Nanobody edits against Glutaredoxin 3

The target was Glutaredoxin 3 from Pentapetalae, possibly a single domain of it: MAASYARLTAAALVLIALAPTFLQSSVSASSVGKFVDETINSHKIVIFSKTYCPYCKRAKGFFKQLNQVPHVVELDERDDGAKIQDVLINIVGRRTVPQVFVNAQHLGGSDDVAASYESGHLHRLLGIKSEGHDDL

The starting nanobody, numbered sequentially along its chain, was: QVQLQESGGGLVQAGGSLRLSCAGSGRISSDYILAWFRQAPGKEREFVSSITWKGEETVYRDSVKGRFTIARDNAANAVYLQMNSLKPEDTAVYYCAAFYDDRDVDYWGQGTQVTVSS

Folding the sequences together gives this model.
Amino acid sequence: MAASYARLTAAALVLIALAPTFLQSSVSASSVGKFVDETINSHKIVIFSKTYCPYCKRAKGFFKQLNQVPHVVELDERDDGAKIQDVLINIVGRRTVPQVFVNAQHLGGSDDVAASYESGHLHRLLGIKSEGHDDL
Amino acid sequence: QVQLQESGGGLVQAGGSLRLSCAGSGRISSDYILAWFRQAPGKEREFVSSITWKGEETVYRDSVKGRFTIARDNAANAVYLQMNSLKPEDTAVYYCAAFYDDRDVDYWGQGTQVTVSS
């Protein structure tokens, strides 16, 4: 009966799919890289920030105006903050703050958030209606 | 190299006011954020307030909002901290700082002592 072969084939496929997940967990022994990647992918809005940075306050302000609550990582309050900035330069080519991600996509810094807000692009990324304008 | 020098510290009674000044020497670019930090004995240095080049954005530590006001004079290469309604917990050495938004603080002043007596 070929049923035992079908079960073995299905079990092998399941094991193959689970094995890459386990190996990726061990690759994240670079705890800073894993933290950054997991953070970006686990939240709708992520801002890498410093508490004392006025440009970070500006970026947060646009989300506040849209009644959105971003997930904020305050790098100056972490021992690994500089290492996180090193990871950001590898991911997006910049280590400046703020760095903003929406739906796991890099939006940019304070000026990029401002431009996206003014154009209505940020509203579309967030799935909310543009104030005063409904067209592109 | 930028050098920062604070002044205006001293002894004041609770409820009183002080104005700290920080004079910069050297070239401070328009990209620099200017800030005040403070350090009480036995504690870590903590952020107090910061201001952008054009003065359009300011940040305050929650415990000083409404009591402290930061201002900068770019022609004088200076930043000021007006401290009103001072409390004993404001007692610290106050440091002027300058930095870009992509780095840790680049330049520190030497500090000025503020002591608030109860």

All structures and binding outcomes here came from computation, and none was measured experimentally.

1. I51Y+D102W was expected to hurt badly. In the starting binder, Ile51 in CDR2 only grazed target Pro54, while Asp102 in CDR3 rested against target Thr96. The variant could not be placed reliably, so contacts offered no explanation, though the added aromatic bulk may have been hard to accommodate. The starting design remained the incumbent.

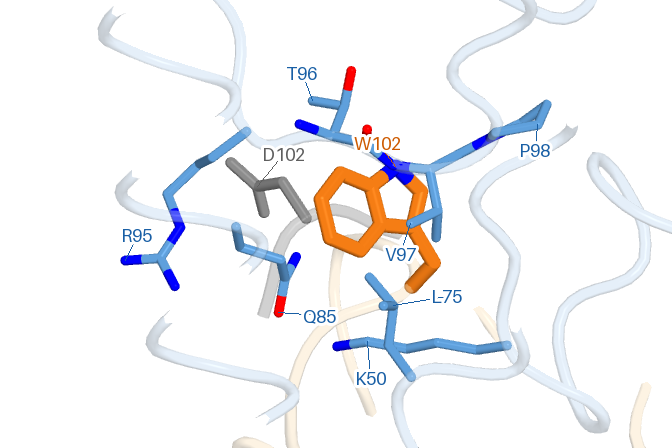
D102W near target Lys50, Arg95 and Thr96, with the variant overlaid on the earlier pose (old side chain gray, new one orange, target residues blue). The close-ups each come from a single predicted structure, whose polar contacts are dashed; the text follows the consensus of the predictions, so the two can differ.

2. E57L+R103G gave a far better predicted binder and became the incumbent. In CDR2, Leu57 kept the glutamate's packing against target Pro54 and Arg58 and added Tyr55, a suitable neighbor for a nonpolar side chain. In CDR3, Arg103 had only brushed target Lys50, whereas Gly103 hydrogen bonded through its backbone to target Tyr52. Binder Asp102 gained a backbone hydrogen bond to target Gln85 and packing against target Arg95, which also formed a salt bridge with binder Asp104. Removing a bulky positive charge may have let the loop settle among these basic residues, but neither edit was tested alone.

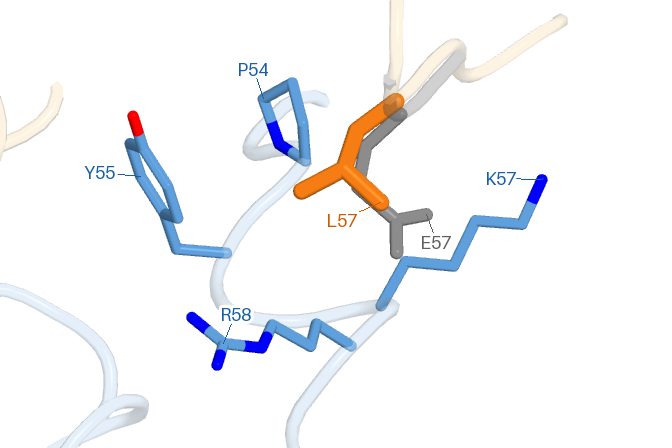
E57L beside target Pro54, Tyr55, Lys57 and Arg58.

3. I33W+S50R was computed to be strongly unfavorable. The incumbent's Ile33 in CDR1 lay against target Pro54 and Tyr55, and its Ser50 in CDR2 touched that proline and hydrogen bonded to the target Tyr52 backbone. No dependable binding arrangement emerged for the variant. Crowding by the much larger side chains was a plausible cause.

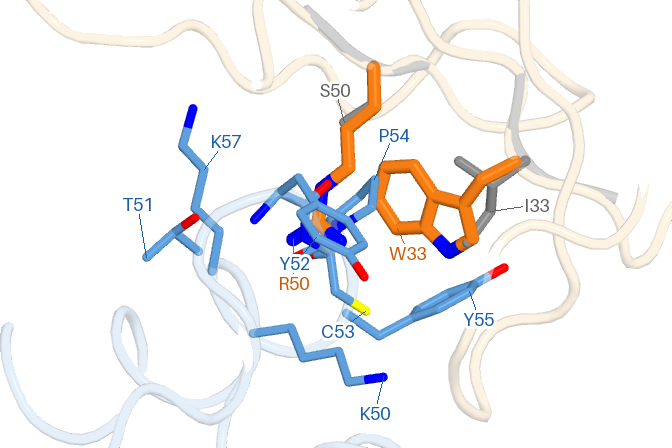
S50R and I33W near target Tyr52, Pro54 and Tyr55, with the variant overlaid on the earlier pose.

4. With V59F+D104L, the nanobody was a much poorer predicted binder. Val59 in CDR2 had contacted target Pro54 and Lys57, and Asp104 in CDR3 had formed salt bridges with target Lys50 and Arg95. Leucine cannot pair with those charges, and phenylalanine may have been too large, but the modelled complex was too uncertain to show what happened.

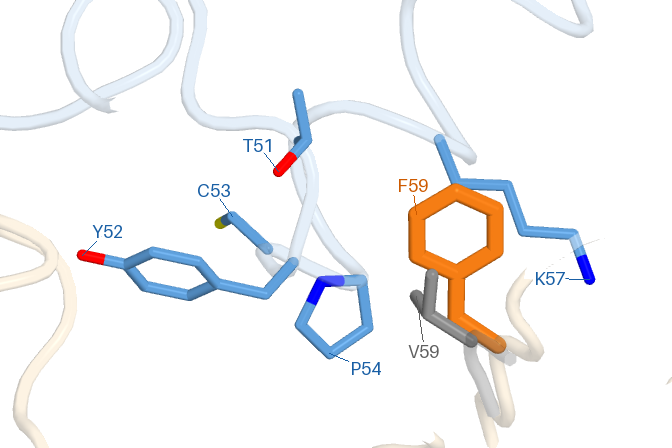
V59F near target Tyr52, Pro54 and Lys57.

5. G103F+D104Q was expected to hurt severely. Binder Phe103 packed against target Gln85 and Arg95 but gave up glycine's backbone bond to target Tyr52. Binder Gln104, lacking a charge, lost the salt bridges and merely skimmed Arg95. Backbone bonds from binder Asp101 to target Val97 and from binder Asp102 to Gln85 also disappeared, suggesting that the new packing could not compensate for a disturbed CDR3.

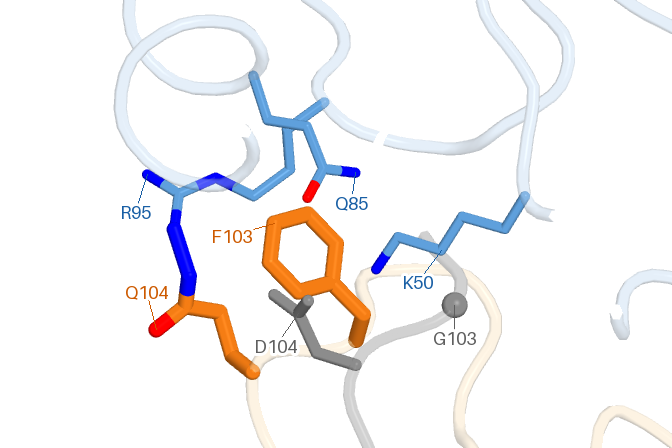
G103F and D104Q with target Lys50, Gln85 and Arg95, the old binder overlaid on the new pose.

6. I33L+F99Y produced a far poorer predicted binder. Like isoleucine, binder Leu33 contacted target Pro54 and Tyr55. In CDR3, Tyr99 kept phenylalanine's packing against target Tyr52 and added a hydrogen bond to its backbone. Binder Gly103 gained a backbone bond to target Lys50, while binder Asp102 stopped packing against target Arg95. These contacts did not explain so large a drop.

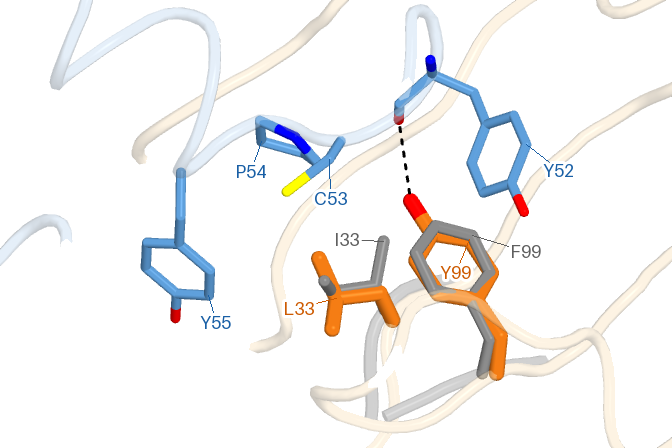
F99Y and I33L around target Tyr52, Pro54 and Tyr55.

7. L57Y+F99L was computed to be unfavorable. Binder Tyr57 gained a hydrogen bond to target Arg58 but lost leucine's contact with target Tyr55. Binder Leu99 still reached target Tyr52, although framework Phe37 no longer did. Poorer packing around either target tyrosine could have outweighed the new bond.

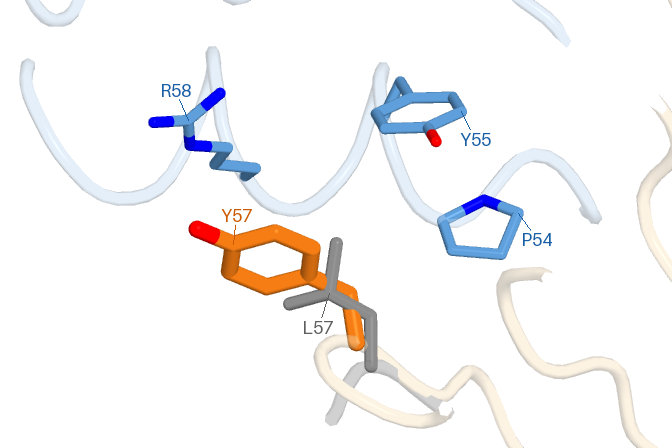
L57Y beside target Pro54, Tyr55 and Arg58.

8. The CDR3 pair D101Y+G103N was expected to hurt greatly. Binder Tyr101 stayed against target Thr96 but lost the main-chain hydrogen bond with target Val97. Binder Asn103 made no lasting contact, forfeiting the bond to target Tyr52, and binder Asp102 lost its backbone bond to target Lys50 and its packing against target Arg95. Side chains influence loop shape, which may be why these backbone bonds did not survive.

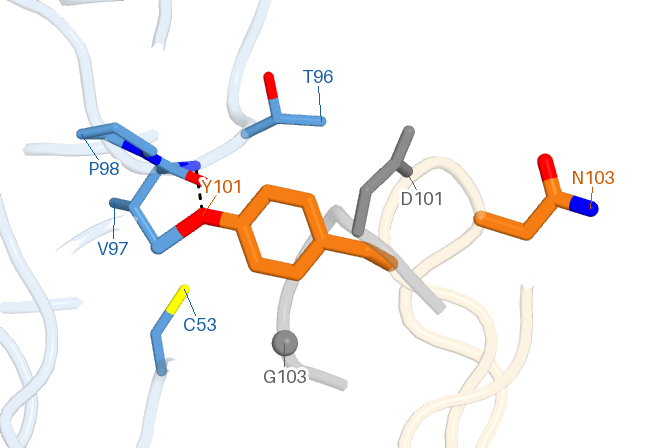
G103N and D101Y with target Cys53, Thr96 and Val97, the old binder overlaid on the new pose.

9. T52S+F99Y was computed to be about neutral, and the incumbent stayed. In CDR2, Ser52 kept threonine's contact with target Tyr55 but not with Pro54. Binder Tyr99 again bonded to the target Tyr52 backbone, and binder Asp101 gained packing against Tyr55. Tyrosine at 99 thus looked tolerable, pointing toward I33L as the trouble in step 6, unless T52S had masked a cost here.

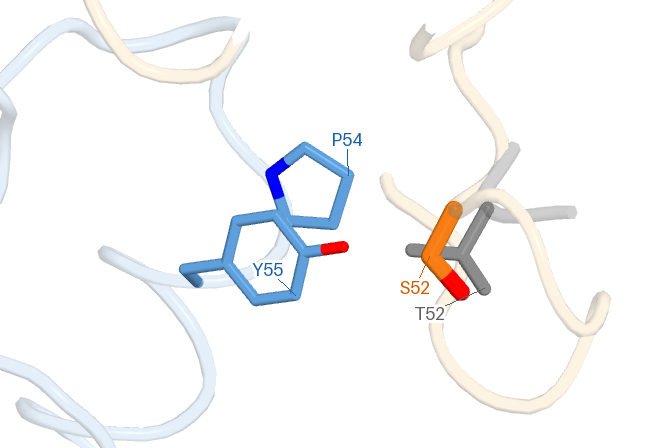
T52S next to target Pro54 and Tyr55.

10. G55D+V105I was expected to help, and both edits were carried into the new incumbent. In CDR2, Asp55 lightly touched target Tyr55, where glycine had made no persistent contact. Position 105 in CDR3 had no regular target partner before or after, and binder Leu57 lost its packing against target Pro54. The contacts left the gain unexplained, although extra negative charge might have suited the nearby target Arg58.

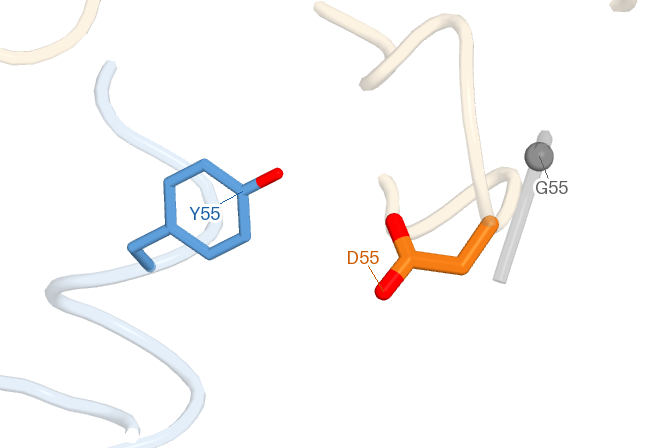
G55D near target Tyr55, the old binder overlaid on the new pose.

11. Y32F+F99I made a poorer predicted binder than the new incumbent. Position 32 in CDR1 did not consistently engage the target with either ring. Binder Ile99 still met target Tyr52, but binder Asp101 lost its contacts with target Thr96 and Val97, and binder Asp102 lost its backbone bond to target Lys50. Replacing a flat ring with a branched side chain may have shifted CDR3.

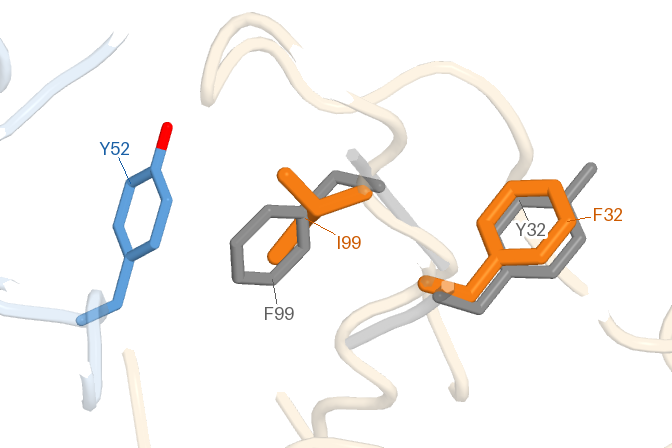
F99I and Y32F shown with target Tyr52.

12. S29P+F99I was computed to be unfavorable. Neither serine nor proline at CDR1 position 29 held a contact with the target. Binder Ile99 remained against target Tyr52, and binder Asp101 and Asp102 suffered the same losses as in step 11. That repetition implicated the shared F99I, though it was never tried alone.

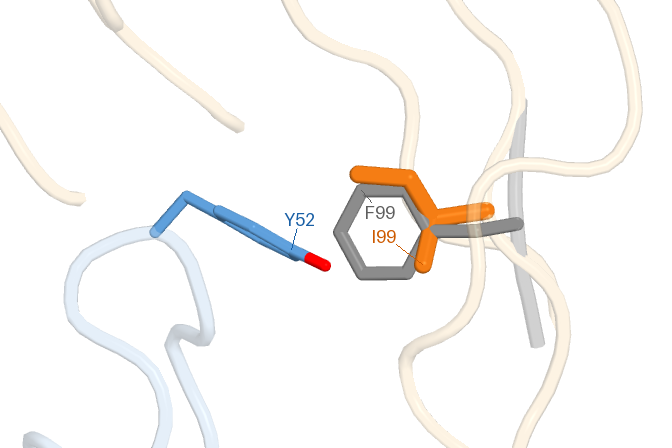
F99I beside target Tyr52.

13. T52N+D101Q was expected to hurt. Binder Asn52 retained contact with target Pro54 but lost Tyr55. Binder Gln101 preserved both the packing against target Thr96 and the backbone bond with target Val97, while binder Asp102 ceased packing against target Arg95. Either the lost packing or the removal of negative charge near a basic surface could have been responsible.

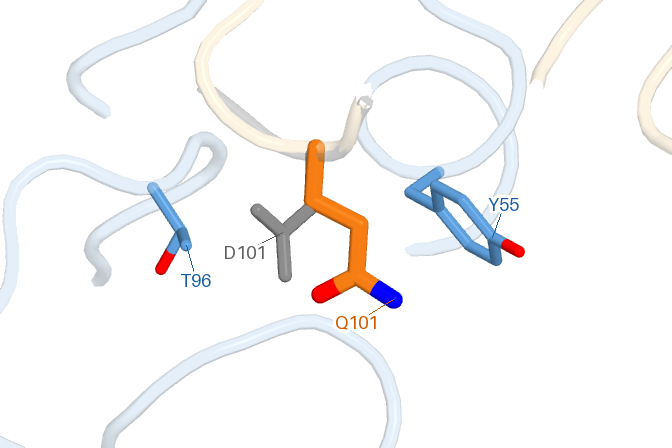
D101Q near target Tyr55 and Thr96.

14. S50D+F99I yielded a much poorer predicted binder. Binder Asp50 still touched target Pro54 but lost serine's hydrogen bond to the target Tyr52 backbone. Binder Ile99 stayed against that tyrosine while framework Phe37 lost contact, and a new salt bridge from binder Asp55 to target Arg58 did not rescue the design. The drop exceeded those of the other F99I variants, suggesting that a carboxylate was a poor substitute for the serine hydroxyl.

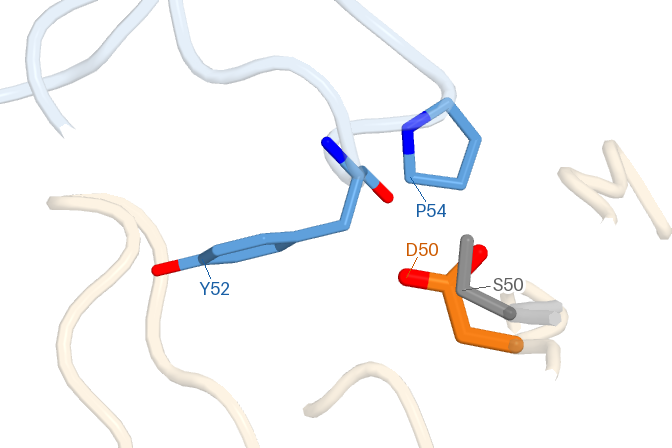
S50D next to target Tyr52 and Pro54.

15. F99Y+G103R was computed to be highly unfavorable. Binder Tyr99 made its extra hydrogen bond, but the restored Arg103 lost the backbone bond to target Tyr52 and scarcely reached target Lys50. Binder Asp101 and Asp102 lost their backbone bonds to target Val97 and Gln85, respectively, and binder Ile33 came off target Tyr55. Since F99Y had appeared tolerable in step 9, G103R was the likelier cause.

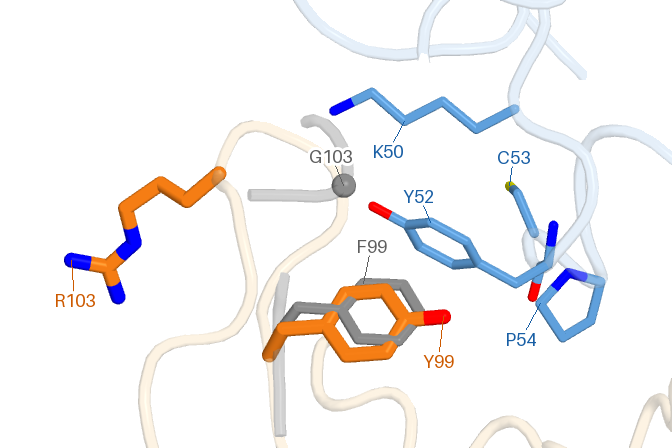
F99Y and G103R with target Lys50, Tyr52, Cys53 and Pro54.

The best design overall carried E57L+R103G and G55D+V105I, and was a far better predicted binder than the start, with a confidently modelled interface: QVQLQESGGGLVQAGGSLRLSCAGSGRISSDYILAWFRQAPGKEREFVSSITWKDELTVYRDSVKGRFTIARDNAANAVYLQMNSLKPEDTAVYYCAAFYDDGDIDYWGQGTQVTVSS

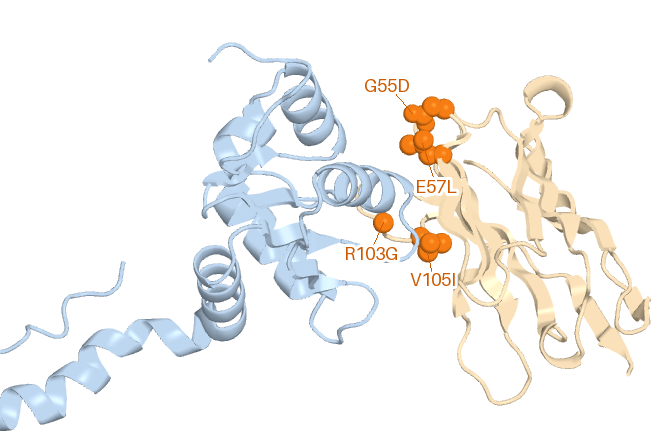
The final complex, with the target pale blue, the binder pale orange and side chains that differ from the start as orange spheres.

Around target Tyr52, Pro54 and Tyr55, the predictions favored close, largely nonpolar packing. Binder Phe37, Phe47 and Phe99 gathered around Tyr52, and an aromatic ring at 99 looked preferable to leucine or isoleucine. Binder Ile33 and Thr52 covered Pro54 and Tyr55, with binder Leu57 also against Tyr55 and the small hydroxyl side chain of binder Ser50 bonded to the Tyr52 backbone. Target Lys57 met the binder's Thr58 backbone and compact Val59.

Toward target Lys50 and Arg95, the predictions favored an acidic CDR3 with glycine at 103. Binder Asp104 paired with both charges and binder Asp102 with Arg95, while the backbone of binder residues 101 to 103 bonded to target Val97, Lys50, Gln85 and Tyr52. With the caveat that every edit came paired with another, the predictions argued against replacing binder Gly103, neutralizing the CDR3 aspartates, putting a charge at binder position 50, or adding bulk at binder positions 33 and 59.